Researcher: The target is a bacterial toxin, with this sequence: MADYKFTEKAERDLEDIIDYTFQQWGATQTHTYLDGLEARGQLLADNPDLGTKRENLSEELLSFPYESHILYYMRQPHGITIVRVLHQSMDPVKHL

The starting antibody Fv, numbered sequentially along each chain, is: VH: QVQLEQSGAEVKKPGSSVKVSCKASGPTSRFDSISWVRQAPGQGLEWMGRIYPNPGVANYAQKFQGRVTFTADKSTATSYMELRSLKSEDTAVYYCARIPMFLSPRRMSVWGLGTTVTVSS VL: DIVMTQSPLSLPVIPGEPASISCRSSQSLLDSYGYNYLDWYLQKPGQSPQLLIYLASNRASGVPDRFSGSGSGTDFTLTISRVEAEDVGVYYCLQSFQISAKTFGGGTKLEIK

In silico complex, binder last:
Amino acid sequence: MADYKFTEKAERDLEDIIDYTFQQWGATQTHTYLDGLEARGQLLADNPDLGTKRENLSEELLSFPYESHILYYMRQPHGITIVRVLHQSMDPVKHL
Amino acid sequence: QVQLEQSGAEVKKPGSSVKVSCKASGPTSRFDSISWVRQAPGQGLEWMGRIYPNPGVANYAQKFQGRVTFTADKSTATSYMELRSLKSEDTAVYYCARIPMFLSPRRMSVWGLGTTVTVSS
Amino acid sequence: DIVMTQSPLSLPVIPGEPASISCRSSQSLLDSYGYNYLDWYLQKPGQSPQLLIYLASNRASGVPDRFSGSGSGTDFTLTISRVEAEDVGVYYCLQSFQISAKTFGGGTKLEIK
Repeated sequence: MADYKFTEKAERDLEDIIDYTFQQWGATQTHTYLDGLEARGQLLADNPDLGTKRENLSEELLSFPYESHILYYMRQPHGITIVRVLHQSMDPVKHL
Repeated sequence: QVQLEQSGAEVKKPGSSVKVSCKASGPTSRFDSISWVRQAPGQGLEWMGRIYPNPGVANYAQKFQGRVTFTADKSTATSYMELRSLKSEDTAVYYCARIPMFLSPRRMSVWGLGTTVTVSS
Repeated sequence: DIVMTQSPLSLPVIPGEPASISCRSSQSLLDSYGYNYLDWYLQKPGQSPQLLIYLASNRASGVPDRFSGSGSGTDFTLTISRVEAEDVGVYYCLQSFQISAKTFGGGTKLEIK
């Protein structure tokens, strides 16, 4: 059974997103975002090759969109590790 | 290991309130959530709702809307469930369960031992 | 709210034999990605509930492989391939499809004959 987990950087990325989402749009939008993220995380853990290879950043890095963000992740023996969650407008070269 | 320690048994009169605590210990994230589930004697499990202690947002099952309040004290890693206007049918064991934010699966995988609340005249 | 219906209410078994527990939902629990938001919990006598299966078919950590979950949409089954004495307890399904309304089934008591 495939699992997903977050690095400390990805956790901090998500913490900022949660705080911002709650502040701007309230509880319902925040819960919706988090539940959708669970589904997307499980999907990528089960099907890592759905992501786009980001060879220009790192040879083993993959990315996949979620809402207004992009999940950056790497394959693991038992699933994936999400290494960053960045807004789609951010330059990954500057922020990875 | 995450562990959840709940407050002790309570005996209450109808019309009063009860507040049950649930203290987390071990490696946790401030974004982990707590669900509250109760079980009346000889009955099944009943989901009461969920709180994200950060930012302090709760959702309640419709049956309990208006009678229950979830709160959290982040400095002590303790969540609370307060049930007001108690009736005899509120006699139950009340469980808290923790849902991790950053580990799969996001499910109630760590449970407290339960707090028995008895409502009698 | 989504209503969950379990059957049977009570399930006496002989150790070593298989067991099956059914759970039906009043609405589909299937999302657009093909995941069914149905979980299974076991409450052993005198204990807190424990997670067995999540997303219909995934075993939680430490759950023996004799437990399996199947089904999709509105019909779900928990199967124990060979019941052991330690499997005694009450089994609950839980729909986790709705964001703010989770619903347990009524429970199935598994007993040794």

Modeller: All structures and outcomes here come from prediction, not measurement.

Researcher: What would you expect heavy-chain L103V with light-chain Y35R to do to binding?

Modeller: Probably weaken it. Heavy-chain Leu103 only grazes the target, whereas light-chain Tyr35 rests on target Gln42 and Leu43 and hydrogen-bonds to their backbone and to Asp46. Losing that tyrosine may be the cost, but the edits come together and the new pose is uncertain. The starting design remains the incumbent.

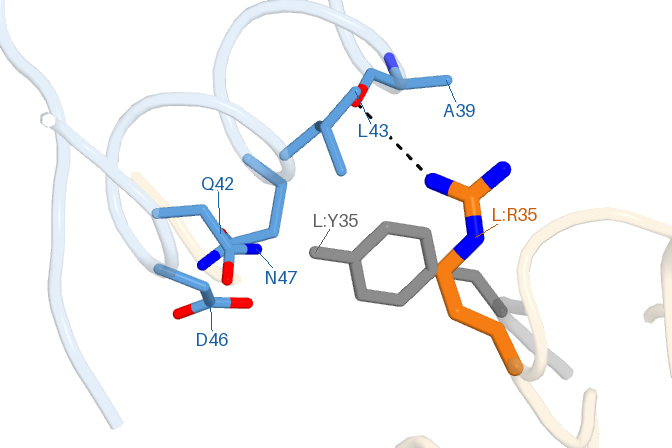
Light-chain Y35R near target Gln42, Leu43 and Asp46, with the old side chain gray, the new one orange and target residues blue. Throughout, dashed lines are the polar contacts of just the one model drawn; the text follows the consensus of the predictions, so the two can differ.

Researcher: Do heavy-chain P55F and light-chain Y33D together reduce affinity?

Modeller: Yes, predicted affinity falls sharply. Heavy-chain Pro55 lies against target Phe22, while light-chain Tyr33 touches target Arg40 and Leu43 and hydrogen-bonds to the arginine. With no reliable new pose, either the added bulk or the lost aromatic ring could be responsible.

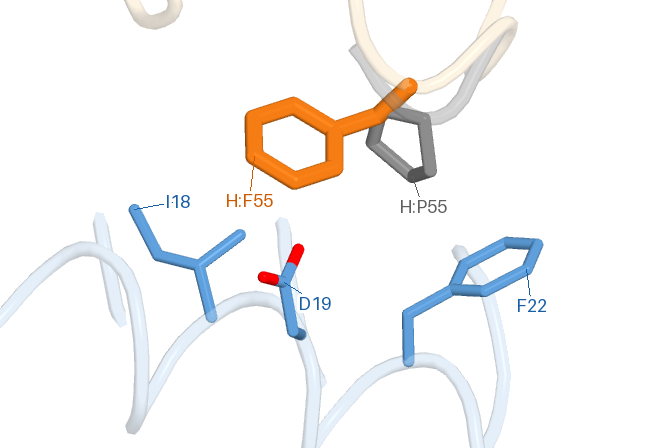
Heavy-chain P55F laid onto the earlier pose, near target Ile18, Asp19 and Phe22.

Researcher: Before I order heavy-chain Y52E, does it hurt binding?

Modeller: Yes, modelled binding suffers badly. Tyr52, in CDR-H2, covers target His31 and Leu34. The new arrangement is unresolved, but glutamate presumably gives up that cover and brings negative charge near target Asp35.

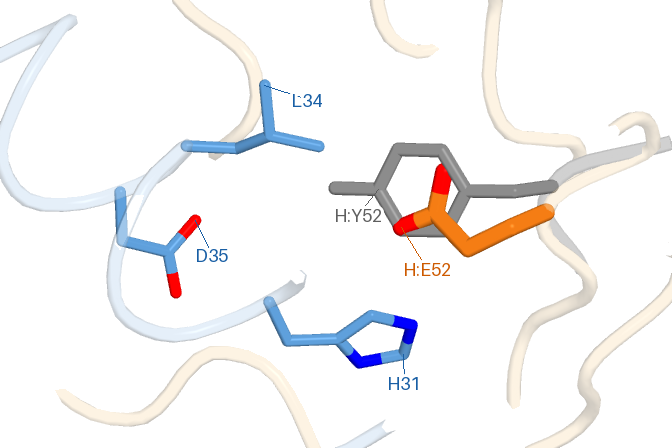
Heavy-chain Y52E laid onto the earlier pose, near target His31, Leu34 and Asp35.

Researcher: Would light-chain Y37R make the binder better?

Modeller: Probably not; it looks worse. Tyr37 only brushes target Ala39, and the edited design has no dependable pose, so the contacts leave this unexplained.

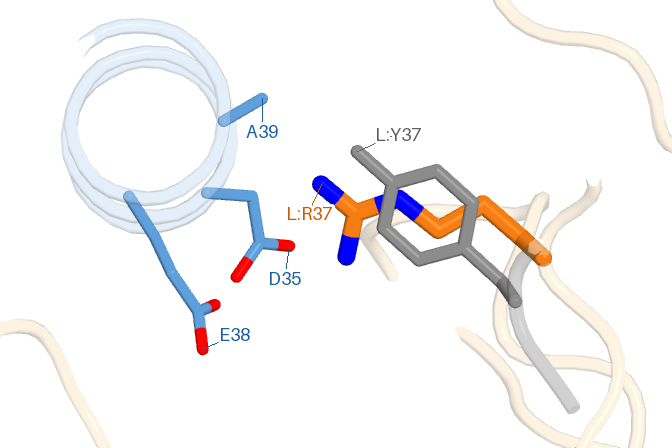
Light-chain Y37R near target Asp35, Glu38 and Ala39.

Researcher: Does light-chain Y33E make the binder stick better?

Modeller: No, predicted binding is worse. Glutamate could in principle pair with target Arg40, but no trustworthy pose emerges. It probably cannot replace the tyrosine ring against Arg40 and Leu43.

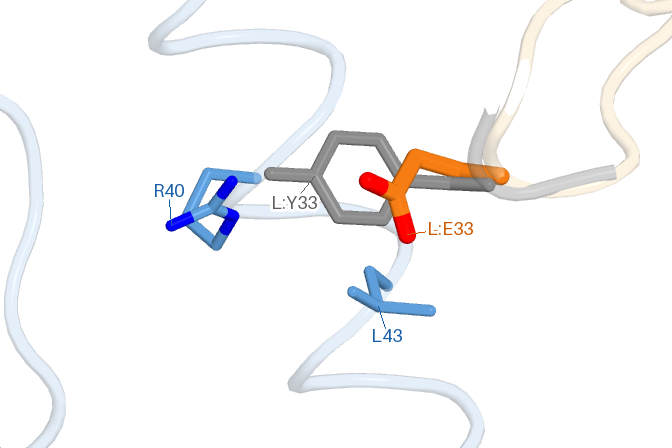
Light-chain Y33E near target Arg40 and Leu43.

Researcher: What do you expect from light-chain Y35W?

Modeller: Probably weaker binding. Tryptophan stays aromatic but is larger and lacks a hydroxyl. Its placement is uncertain, though it may be unable to reproduce tyrosine's hydrogen bonds to target Gln42, Leu43 and Asp46.

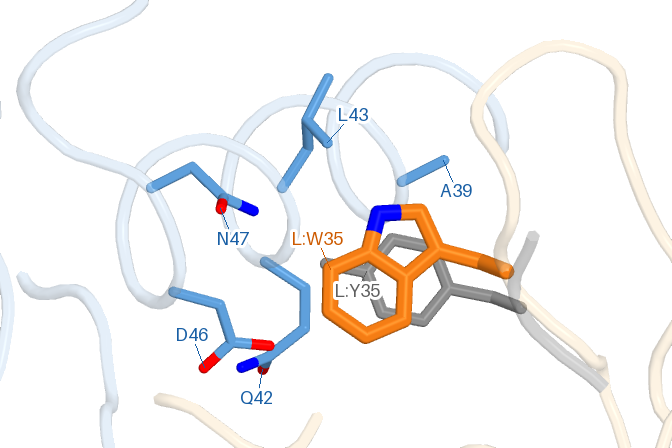
Light-chain Y35W near target Gln42, Leu43 and Asp46.

Researcher: Does heavy-chain R30A with light-chain Y35H lower affinity?

Modeller: Yes, computed affinity decreases. Alanine cannot keep heavy-chain Arg30's salt bridge to target Glu15, and histidine has less reach than light-chain Tyr35. The pose is unclear, and either edit could contribute.

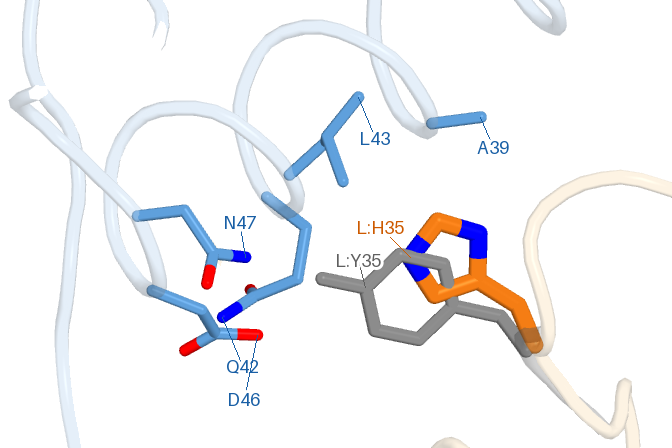
Light-chain Y35H laid onto the earlier pose, near target Gln42, Leu43 and Asp46.

Researcher: Do heavy-chain F102G and P105L, both in CDR-H3, hurt binding?

Modeller: No, they are predicted to help. Phe102's packing on target Phe6, Glu11 and Leu14 gives way to backbone hydrogen bonding between Gly102 and target Tyr4. Neither Pro105 nor Leu105 makes steady contact. The pose shifts: heavy-chain Arg30 and Phe31 gain target Glu11, while heavy-chain Met101 loses target Leu14. Adding glycine and removing proline may let the loop resettle, though neither edit can be credited alone. This design becomes the incumbent.

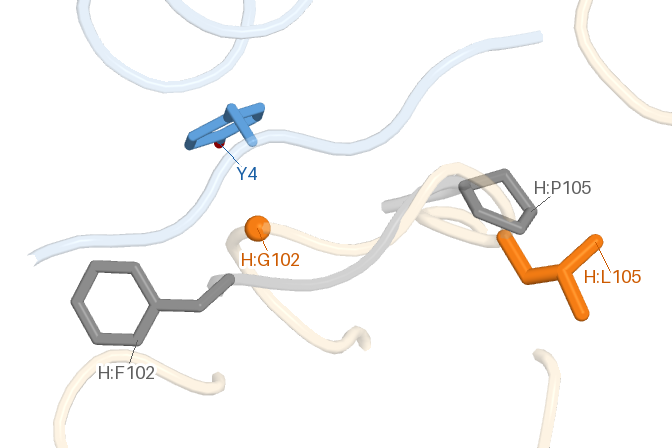
Heavy-chain F102G and P105L with target Tyr4, the old binder laid onto the new pose.

Researcher: Would light-chain Y33W improve on that?

Modeller: Probably not; it looks unchanged, so the incumbent stays. Tryptophan keeps the contact with target Leu43 but drops the hydrogen bond to Arg40. That suggests a broad ring matters more here than the bond.

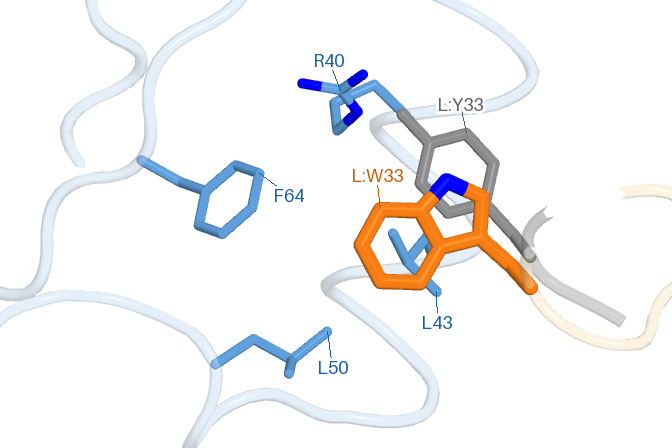
Light-chain Y33W near target Arg40, Leu43, Leu50 and Phe64.

Researcher: Does heavy-chain M101F give a tighter hold?

Modeller: Yes, predicted binding improves greatly. Methionine touches target Tyr4, Leu34 and Glu38; phenylalanine keeps Glu38 and trades the others for Phe6 and Leu14. A rigid ring seems to suit this hydrophobic patch, which heavy-chain Phe102 occupied originally. Heavy-chain Gly102 also gains a backbone hydrogen bond to target Glu38, although heavy-chain Arg50 loses its salt bridge there. This is the new incumbent.

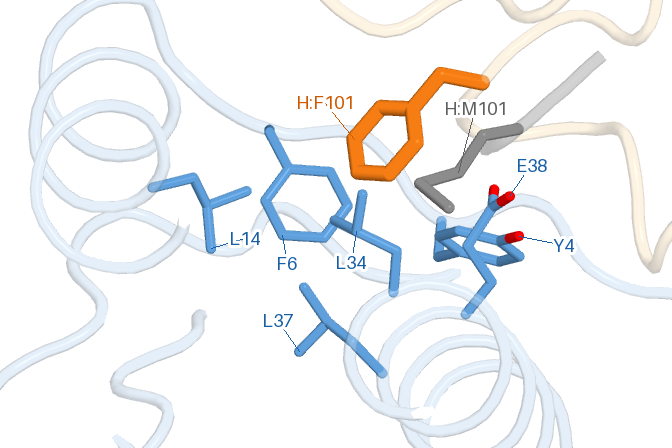
Heavy-chain M101F among target Tyr4, Phe6, Leu14, Leu34 and Glu38.

Researcher: What should heavy-chain R50F with N59F do to binding?

Modeller: Probably weaken it greatly. Both positions still touch target His31, and Phe59 adds Ala27 and Thr28, but Arg50's salt bridge to target Asp35 disappears, as does heavy-chain Val57's hydrogen bond to His31. Extra packing apparently fails to repay those polar losses, though the edits cannot be separated.

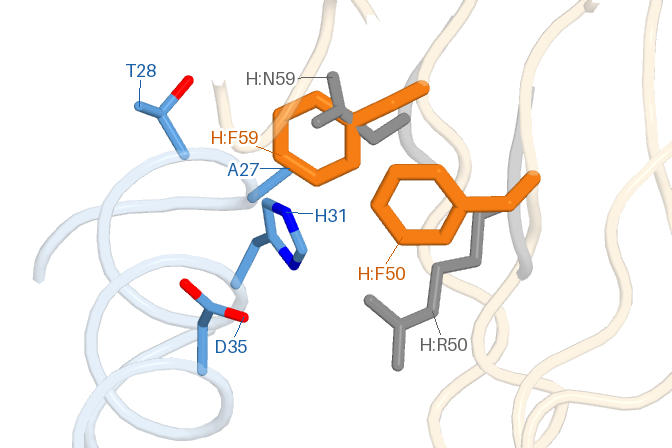
Heavy-chain R50F and N59F near target Ala27, Thr28, His31 and Asp35.

Researcher: Does heavy-chain V57I reduce affinity?

Modeller: No, modelled affinity increases. Like valine, isoleucine sits against target Phe22, Ala27 and Thr30, with a backbone hydrogen bond to His31. Unchanged partners don't explain the gain, though the extra carbon may fill the space more snugly. This design takes over as incumbent.

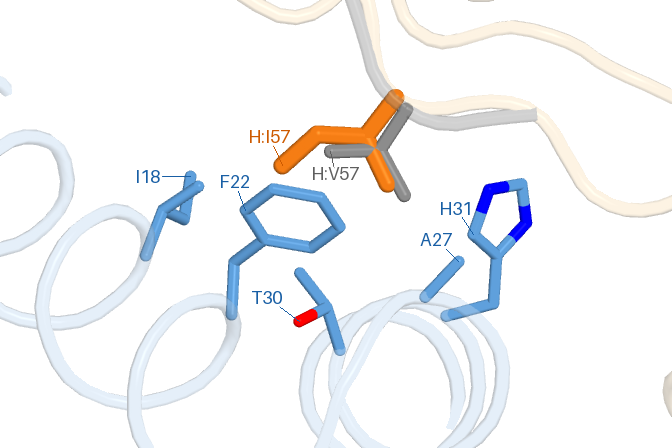
Heavy-chain V57I near target Phe22, Ala27, Thr30 and His31.

Researcher: Before I order light-chain Y37F, does it cost any binding?

Modeller: Yes, binding is expected to suffer. Removing the hydroxyl ends a faint contact with target Ala39, and light-chain Tyr33 loses Ala39 too. Since arginine also fares worse, Tyr37 may help position its neighbours.

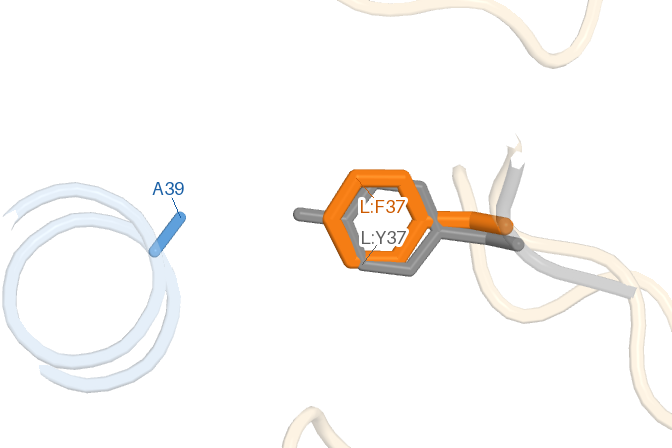
Light-chain Y37F near target Ala39.

Researcher: Would heavy-chain I51H with L105H make a better binder?

Modeller: Probably not; it looks much worse. Leu105, which in the incumbent rests on target Glu38 and Gln42, becomes a histidine touching Glu38 and Ala39. Position 51 loses its marginal contact with target His31, and heavy-chain Ile57 and Asn59 lose hydrogen bonds to target His31 and Thr28, respectively. CDR-H2 may be disturbed, but either edit could be responsible.

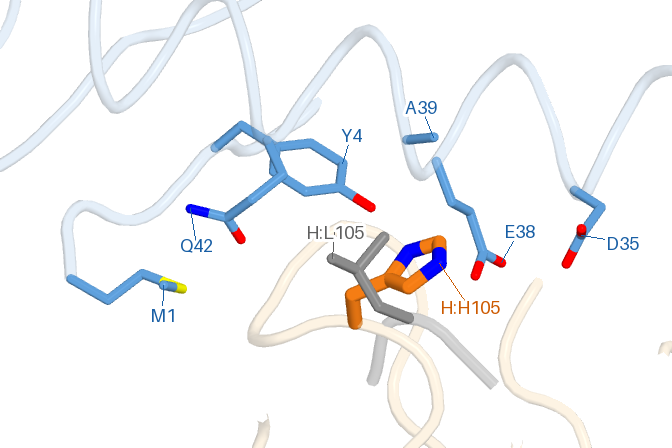
Heavy-chain L105H near target Glu38, Ala39 and Gln42.

Researcher: Does light-chain Y33D on its own help the incumbent stick?

Modeller: No, predicted binding is far worse. Tyrosine spans target Ala39, Arg40 and Leu43 and hydrogen-bonds to Arg40; aspartate keeps only Ala39, forming no salt bridge. Taken with glutamate and tryptophan, this suggests that aromatic surface counts for more here than opposite charge.

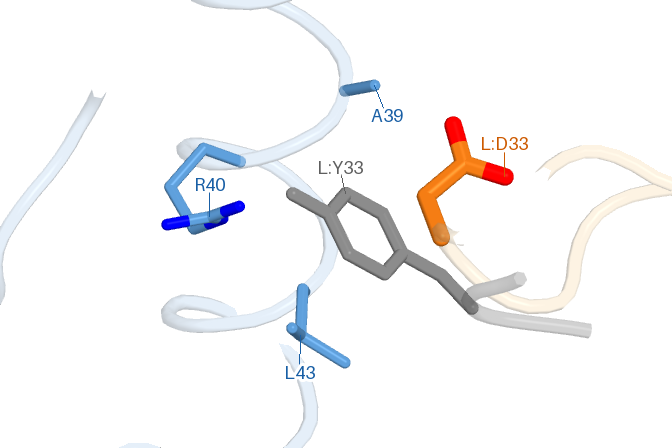
Light-chain Y33D near target Ala39, Arg40 and Leu43.

Researcher: What would you expect from heavy-chain F31W?

Modeller: Probably no real change in binding, so the incumbent stays. Tryptophan keeps phenylalanine's contacts with target Glu11, Leu14, Glu15 and Ile18, adding Leu34 and a hydrogen bond to Glu11's backbone. However, heavy-chain Asn54 loses its hydrogen bond to target Glu15, and heavy-chain Pro55 leaves Ile18. Gains and losses appear to cancel.

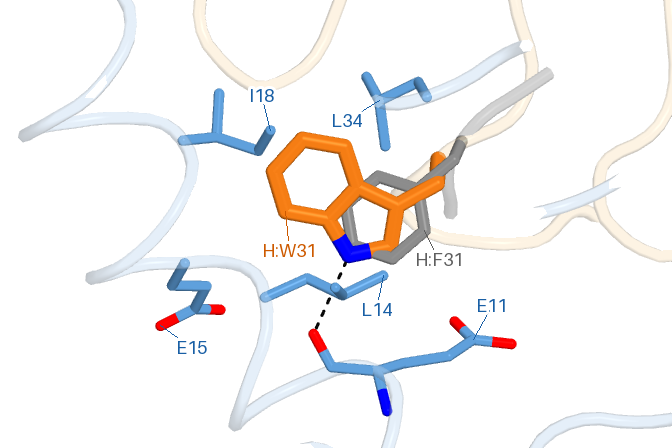
Heavy-chain F31W among target Glu11, Leu14, Glu15, Ile18 and Leu34.

Researcher: Which design is best overall?

Modeller: The one carrying heavy-chain F102G, P105L, M101F and V57I, with the light chain unchanged. It is predicted to bind far better than the start, and its interface is modelled with confidence.

Its sequence is: VH: QVQLEQSGAEVKKPGSSVKVSCKASGPTSRFDSISWVRQAPGQGLEWMGRIYPNPGIANYAQKFQGRVTFTADKSTATSYMELRSLKSEDTAVYYCARIPFGLSLRRMSVWGLGTTVTVSS VL: DIVMTQSPLSLPVIPGEPASISCRSSQSLLDSYGYNYLDWYLQKPGQSPQLLIYLASNRASGVPDRFSGSGSGTDFTLTISRVEAEDVGVYYCLQSFQISAKTFGGGTKLEIK

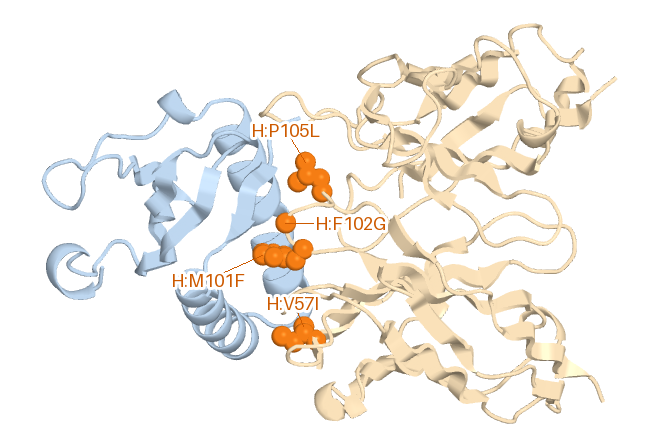
The final complex, with the target pale blue, the binder pale orange and side chains that differ from the start as orange spheres.

Researcher: What does this target want from a binder?

Modeller: The predictions favor hydrophobic side chains fitted against its largely helical face. On the heavy chain, that means Phe101 against target Phe6 and Leu14, Ile57 against Phe22, Tyr52 over His31 and Leu34, and phenylalanine or tryptophan at 31 beside Ile18. They favor Gly102 with Leu105, judged only as a pair. Heavy-chain Arg30 meets the target's Glu8, Glu11 and Glu15, and heavy-chain Arg50 and Arg106 meet its Asp35, though no single edit isolates these salt bridges.

On the light chain, they favor tyrosine or tryptophan at 33 against target Leu43, Tyr35 for its hydrogen bonds around target Gln42 to Asp46, and Tyr37 despite its slight contact. They argue against acidic residues at heavy-chain 52 or light-chain 33, and against assuming that a bigger ring helps when it costs existing polar contacts.